The target is a TrkA-N domain-containing protein from Clostridium, possibly a single domain of it.

Target sequence: MYNAIIGTGIFTKLLIENFIESNKNIILISNKDDLEKFKNDTSIIKKSLDIKNSKLIRYEILSKNYSKTIIYTDNDMLTLMLAESLKDIDNIYAIFNSKSINKLVTSNCNCLFIDEIFKKYFNEEIL

Starting minibinder sequence: SELSPAQVSFARLVLAFVRYDLGDEAALAEMNDYIDRFTEEDLKEFSEDTLEFLEEIKRRRRARQ

Modelled complex:
Amino acid sequence: MYNAIIGTGIFTKLLIENFIESNKNIILISNKDDLEKFKNDTSIIKKSLDIKNSKLIRYEILSKNYSKTIIYTDNDMLTLMLAESLKDIDNIYAIFNSKSINKLVTSNCNCLFIDEIFKKYFNEEIL
Amino acid sequence: SELSPAQVSFARLVLAFVRYDLGDEAALAEMNDYIDRFTEEDLKEFSEDTLEFLEEIKRRRRARQ
Repeated sequence: MYNAIIGTGIFTKLLIENFIESNKNIILISNKDDLEKFKNDTSIIKKSLDIKNSKLIRYEILSKNYSKTIIYTDNDMLTLMLAESLKDIDNIYAIFNSKSINKLVTSNCNCLFIDEIFKKYFNEEIL
Repeated sequence: SELSPAQVSFARLVLAFVRYDLGDEAALAEMNDYIDRFTEEDLKEFSEDTLEFLEEIKRRRRARQ
């Protein structure tokens, strides 16, 4: 059983590490240029799809039985598009860089906001 | 940081595009309205990634017509 990560961003390597350390299988789905940056991550399966094509991504997710699907890109508008197009599918998680996008999210999604998580951690550990 | 009015308008274009992409033909008029309202100032505010995304939305609109 595989988990899917759709897109890439500055924390994608960390996401991959966490899954591998938890003995979870991963497929990384993104544009060809994105995947080139991960060519040396040989422990994961990589699949080249145009992630700006929401219908193509939706077909991929509907046709496969991924355990968890995690949408994370360095562009919150792209993440928003993908989250909205997959909002009726189970086990979809959307990771946004900024909490400010939350007012535009129309689904009851499993959403995480990196800036909010960092702020919470900073307050707990340093302040 | 809060989203600027231009960023909010772009996000709403993205949401309309999803509805259009999923078969809601009425969303096309909404998409066109948002696209037509972007000023030069709005476009100068947009990052290169956002401008590329805007052009992709326009391209996909054309492909379905």

All structures and binding changes described here are a model's predictions, not measurements.

The first trial made four swaps in the binder: alanine 11 to arginine, phenylalanine 17 to lysine, aspartate 49 to methionine and arginine 60 to glutamine. The predicted effect was strongly negative, and the starting design was kept. In that design's helix 1, Ala11 lay against the target's Met77 and Leu104, and Phe17 against Met81. In helix 4, Asp49 grazed the target's Asn75, and Arg60 hydrogen-bonded to Asn53 and the Lys52 backbone. The variant could not be placed reliably, but putting charges against hydrophobic residues was one plausible cost.

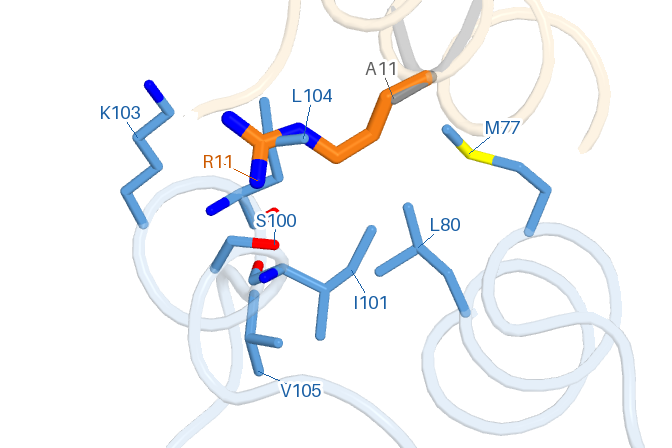
Alanine 11 to arginine, overlaid on the earlier design's pose near target Met77, Leu80 and Leu104, with the old side chain gray, the new one orange and target residues blue. The close-ups each come from a single predicted structure, whose polar contacts are dashed; the text counts only contacts that most of the models share.

The second trial changed phenylalanine 10 to tyrosine, arginine 12 to asparagine, leucine 15 to isoleucine and phenylalanine 53 to alanine. Together they had a negative predicted effect and were discarded. In helix 1, Tyr10 still met the target's Met77 and Ile15 still met Leu80 and Glu84, while Asn12 lost most of the contact with Leu104. In helix 4, Phe53 had covered the target's Met77, Leu78 and Met81, which alanine no longer reached. Uncovering that hydrophobic patch was a likely cause, though it was not tested alone.

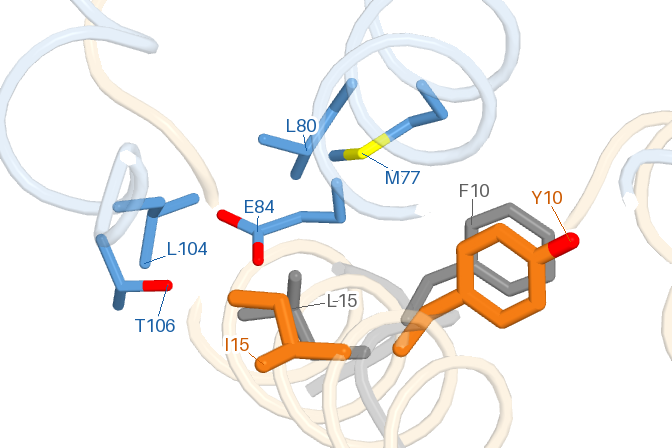
Leucine 15 to isoleucine and phenylalanine 10 to tyrosine, with target Met77, Leu80, Glu84 and Leu104.

The third trial changed only leucine 15 to lysine. Its predicted effect was strongly positive, making this the best design so far. Leucine at this helix 1 position had rested on the target's Leu80 and Glu84. Lysine kept the Glu84 contact and added a hydrogen bond to the backbone of Leu104. It probably suited the site because its long hydrocarbon stem can pack while its charged tip reaches a backbone oxygen.

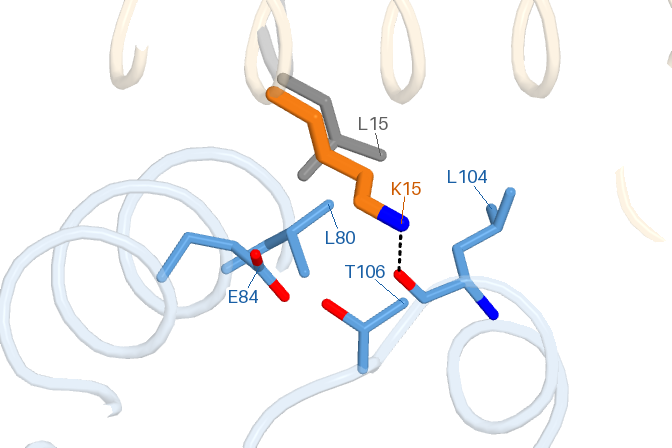
Leucine 15 to lysine, among target Leu80, Glu84, Leu104 and Thr106.

The fourth trial combined leucine 3 to valine, phenylalanine 17 to leucine, aspartate 49 to phenylalanine and glutamate 52 to glutamine. The predicted effect was neutral, so none was retained. In the binder's opening loop, Val3 kept the target's Ser100 and traded Ile101 for Leu104, while Leu17 in helix 1 only brushed Met81. In helix 4, Phe49 replaced a hydrogen bond to the target's Asn75 with packing against Lys52, Asn75 and Leu78, and position 52 stayed marginal. Gains and losses may have cancelled.

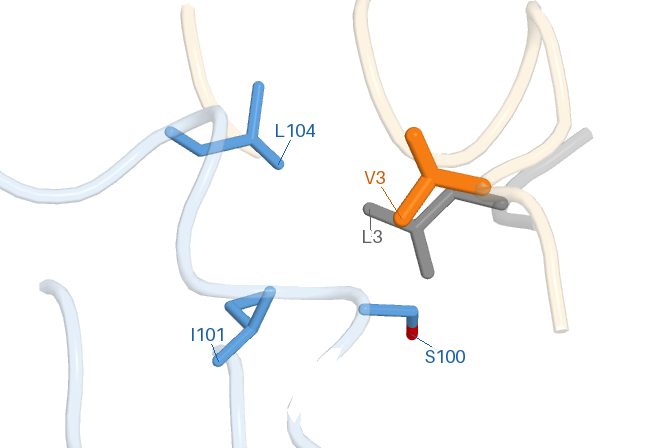
Leucine 3 to valine, beside target Ser100, Ile101 and Leu104.

The fifth trial swapped threonine 50 to asparagine. This had a positive predicted effect, and the variant became the best design so far. The threonine, in helix 4, had made no lasting contact. Asparagine hydrogen-bonded to the target's Asn75 and packed against Met77, probably because its amide reaches farther than threonine's hydroxyl. Elsewhere, binder Glu2 gained a salt bridge to target Lys103.

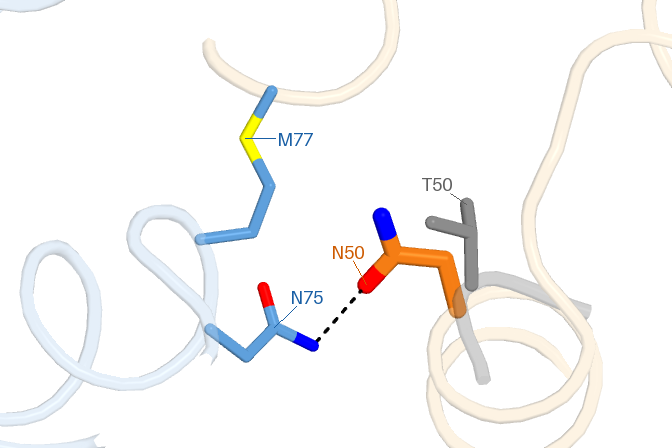
Threonine 50 to asparagine, next to target Asn75 and Met77.

In the sixth trial, the swaps were glutamate 2 to valine, leucine 3 to lysine and leucine 22 to phenylalanine. The set was dropped, as its predicted effect was strongly negative. In the opening loop, Val2 lost the salt bridge to the target's Lys103, and Lys3 kept Ser100 but lost the hydrophobic Ile101. In helix 1, where Leu22 had skimmed the target's Arg58, Phe22 pressed against Ser54, Lys55, Arg58 and Ser85. An aromatic ring may have fitted that polar patch poorly, or the loop's losses may have dominated.

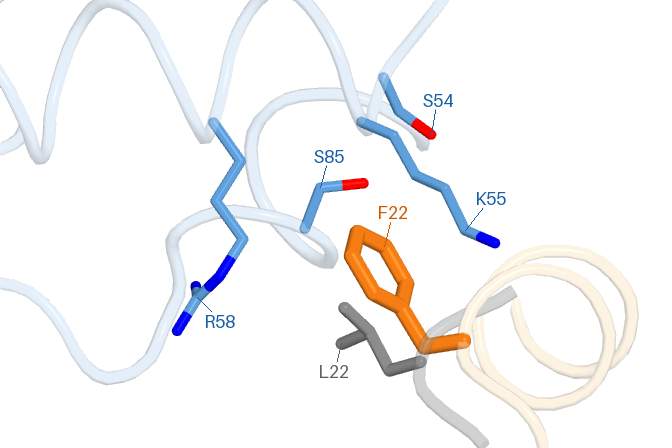
Leucine 22 to phenylalanine, with target Ser54, Lys55, Arg58 and Ser85.

The seventh trial changed serine 1 to leucine, glutamate 2 to serine, valine 8 to aspartate and valine 18 to lysine. The predicted effect was strongly negative, leaving the best design so far unchanged. No dependable arrangement of the complex emerged. Previously, Ser1 had made a backbone hydrogen bond to the target's Ser100, and Glu2 had paired with Lys103. In helix 1, Val8 had grazed the target's Leu104, and Val18 had nestled against Met81, Glu84 and Ser85. Lysine may have been too long for that space, although the other swaps could have contributed.

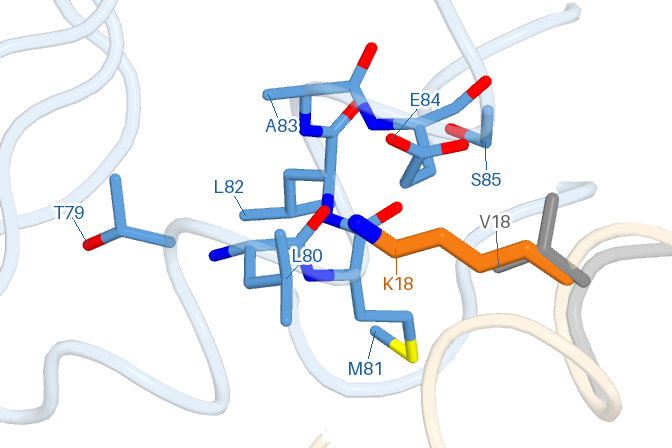
Valine 18 to lysine, overlaid on the earlier design's pose near target Met81, Glu84 and Ser85.

The eighth trial tested leucine 22 to threonine alone. Its predicted effect was negligible, and leucine stayed. The smaller, polar threonine gave up a faint contact between helix 1 and the target's Arg58, suggesting that this contact had been worth little.

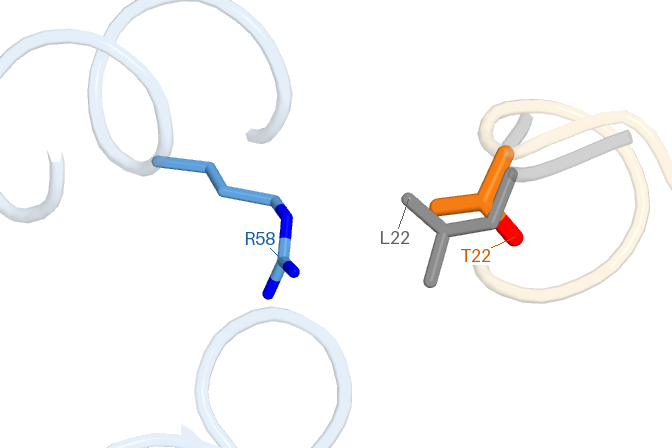
Leucine 22 to threonine, near target Arg58.

The ninth trial took serine 1 to histidine, with a neutral predicted effect, and the swap was not kept. The backbone hydrogen bond to the target's Ser100 dwindled to a light touch. Binder Glu2 also lost target Lys103, and binder Leu3 lost target Ile101. These contacts of the opening loop therefore seemed dispensable, which made their loss a weaker explanation for the sixth and seventh trials.

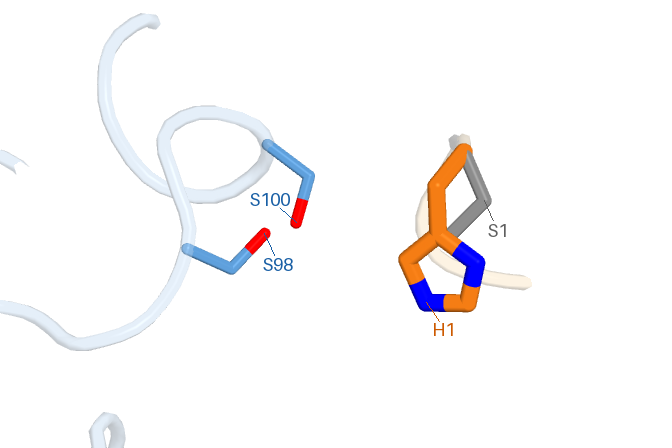
Serine 1 to histidine, near target Ser98 and Ser100.

The tenth trial brought together valine 18 to alanine, leucine 22 to threonine and glutamate 56 to threonine. The predicted effect was positive, and all three entered the best design so far. Ala18 kept valine's contacts with the target's Met81, Glu84 and Ser85, and Thr22 now packed against Arg58 and Ser85. In helix 4, Thr56 still met the target's Lys52 but removed a negative charge near Asp50. Binder Val14 and Lys15 also reached target Leu80, and binder Arg19 formed a salt bridge with Glu84, though binder Arg60 lost its bond to the Lys52 backbone. Smaller side chains may have let helix 1 settle closer, and less repulsion may have helped. Since Thr22 alone had made no difference, the gain apparently needed at least one of the other swaps.

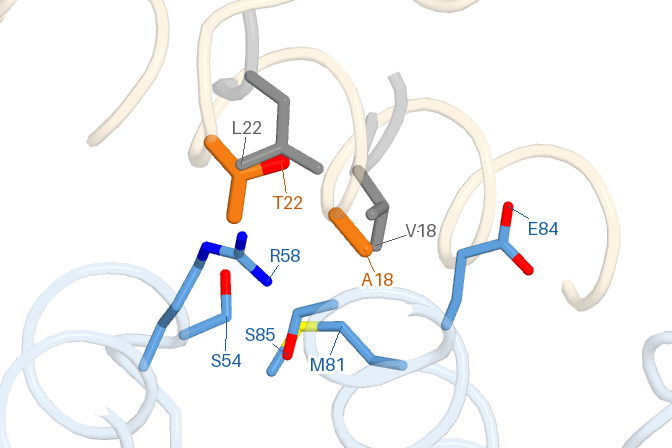
Valine 18 to alanine and leucine 22 to threonine, facing target Arg58, Met81, Glu84 and Ser85.

The eleventh trial changed glutamate 2 to asparagine, alanine 11 to glycine and phenylalanine 17 to glutamate. There was no appreciable predicted effect, and nothing was carried forward. Position 2 had no lasting contact either way. Gly11 loosened the packing against the target's Met77 and Leu104, while Glu17 still lay on Met81, so a charged residue could evidently be tolerated there. Binder Arg60 traded its hydrogen bond to target Asn53 for one to the Lys52 backbone and gained a salt bridge to Asp50, perhaps offsetting the looser fit.

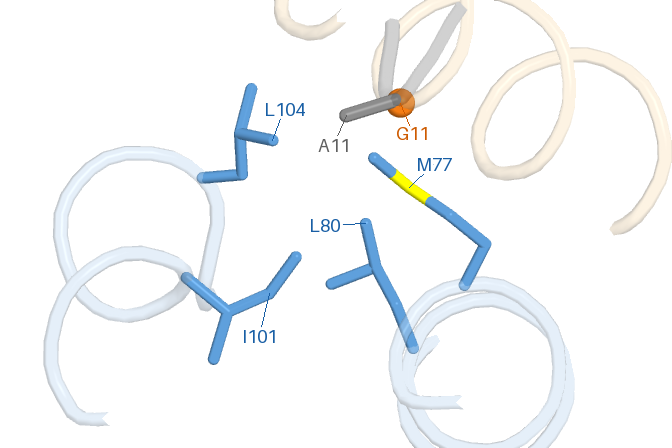
Alanine 11 to glycine, with target Met77, Leu80, Ile101 and Leu104.

The twelfth trial swapped glutamine 7 to asparagine, phenylalanine 17 to tryptophan, methionine 31 to valine and phenylalanine 53 to leucine. A positive predicted effect made this the best design so far. Leu53 preserved phenylalanine's contacts with the target's Lys52, Met77, Leu78 and Met81, as alanine had not. In helix 1, Asn7 remained marginal to the target's Met77, and Trp17 only brushed Ser54 and Met81. Position 31, in helix 2, stayed out of contact. Binder Glu52 gained a salt bridge to target Lys52 and binder Asn50 regained Met77, although binder Arg64 approached the similarly charged target Lys55. Helix 4 may have seated better, but no single swap could be credited.

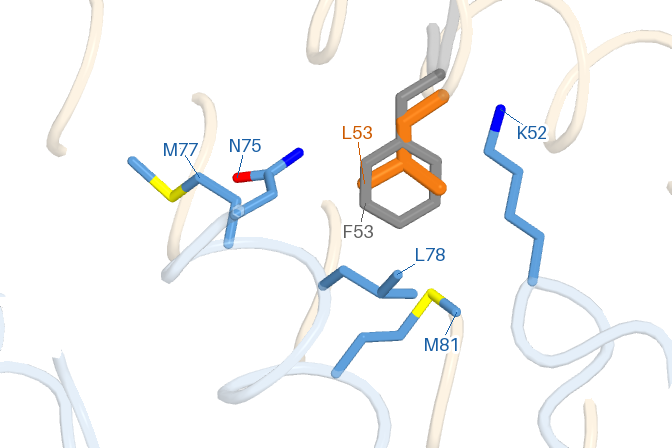
Phenylalanine 53 to leucine, against target Lys52, Met77, Leu78 and Met81.

The thirteenth trial changed phenylalanine 10 to tryptophan. The predicted effect was neutral, so phenylalanine remained. Both rings packed from helix 1 onto the target's Met77, but with tryptophan present, binder Leu53 lost that methionine. The larger ring seemed to bring no net benefit.

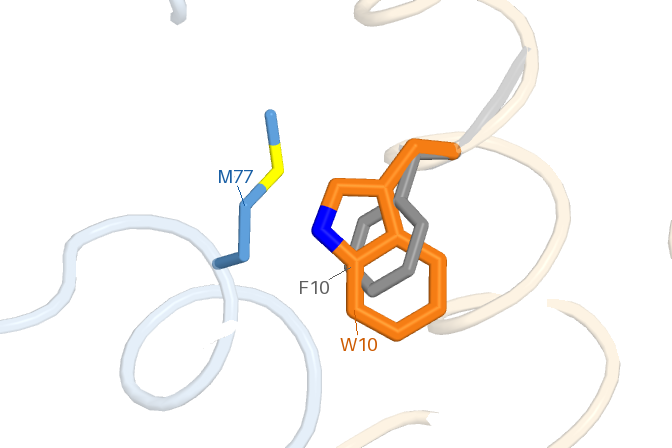
Phenylalanine 10 to tryptophan, beside target Met77.

The fourteenth trial combined alanine 11 to tyrosine, lysine 15 to tyrosine, alanine 18 to threonine and glutamate 52 to leucine. Their predicted effect was strongly negative, and all were discarded. The variant had no trustworthy placement, so explanations rested on the earlier structure. Tyrosine could have crowded the target's Met77 and Leu104 at position 11, and disrupted the hydrogen bond to the Leu104 backbone at position 15. Leu52 could not keep the salt bridge to the target's Lys52. Thr18 was a weaker suspect, since the similarly sized valine had fitted against the target's Met81, Glu84 and Ser85.

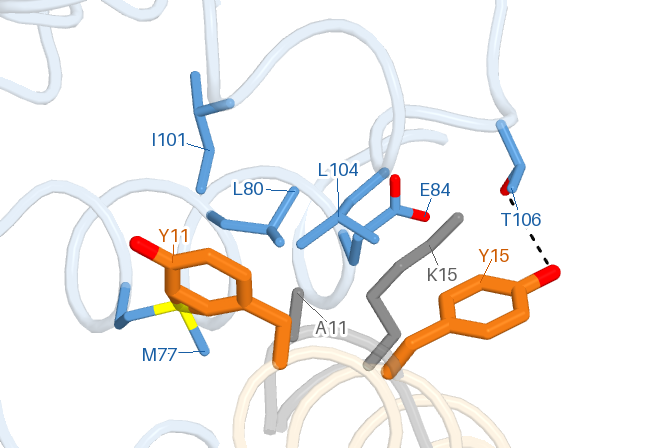
Lysine 15 to tyrosine and alanine 11 to tyrosine, with target Met77, Leu80, Glu84 and Leu104.

The fifteenth trial tested glutamate 2 to asparagine by itself. It had essentially no predicted effect and was not adopted. Either side chain only skimmed the target's Ser100, so the charge on this loop position appeared unimportant.

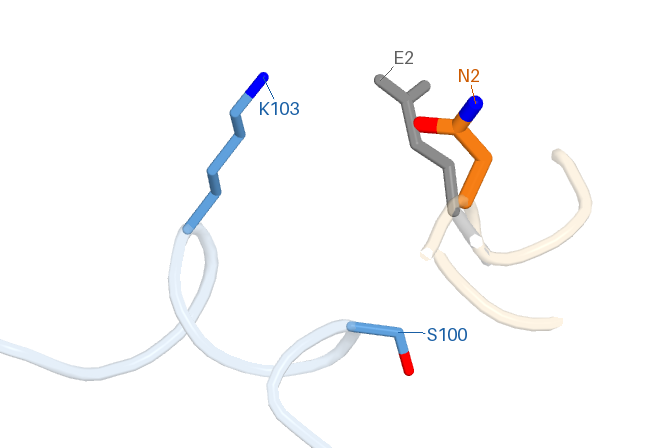
Glutamate 2 to asparagine, near target Ser100 and Lys103.

The sixteenth trial swapped phenylalanine 10 to isoleucine. With a neutral predicted effect, it left the best design so far in place. Isoleucine packed against the target's Met77 as phenylalanine had, suggesting that this hydrophobic contact did not require a ring.

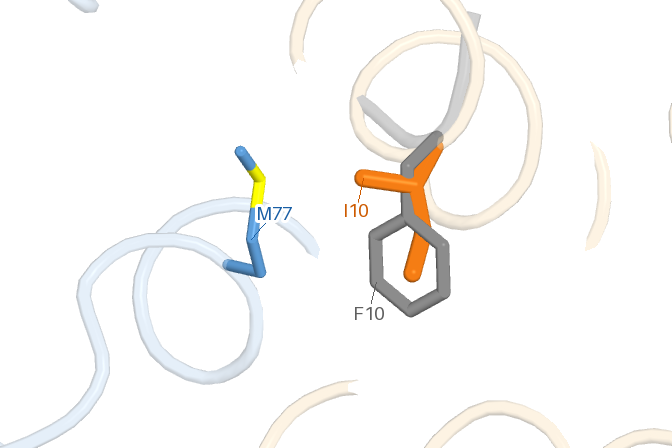
Phenylalanine 10 to isoleucine, beside target Met77.

The best design overall came from the twelfth trial and carried Asn7, Lys15, Trp17, Ala18, Thr22, Val31, Asn50, Leu53 and Thr56. Its interface was modelled with confidence, and its predicted binding was far better than that of the start.

Final sequence: SELSPANVSFARLVKAWARYDTGDEAALAEVNDYIDRFTEEDLKEFSEDNLELLETIKRRRRARQ

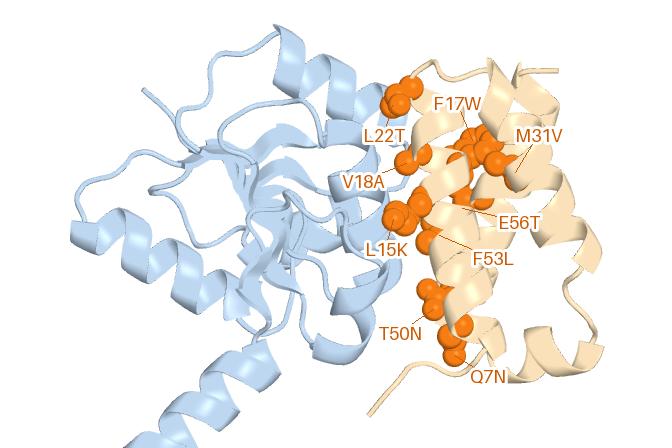
The final complex, with the target pale blue, the binder pale orange and side chains that differ from the start as orange spheres.

The predictions favored a binder whose helices 1 and 4 covered the target's hydrophobic Met77, Leu78, Leu80, Met81 and Leu104. That meant sizeable nonpolar side chains at binder positions 10 and 53, valine at 14 and small residues at 11 and 18. Around this core, the best-supported choices were Lys15, bonding to the target's Leu104 backbone, and Asn50, bonding to the target's Asn75, since each improved predicted binding alone. Binder Arg19, Asp21, Glu52 and Arg60 added polar links to target Glu84, Ser54, Lys52 and Asn53, respectively. Binder positions 1, 2 and 17 were permissive.

The predictions leaned against long or bulky residues at binder positions 11 and 18, aromatics at 15 and 22, alanine at 53 and an acidic residue at 56 near the target's Asp50. Each of these cautions came from combined swaps, so they were less certain than the preferences for Lys15 and Asn50.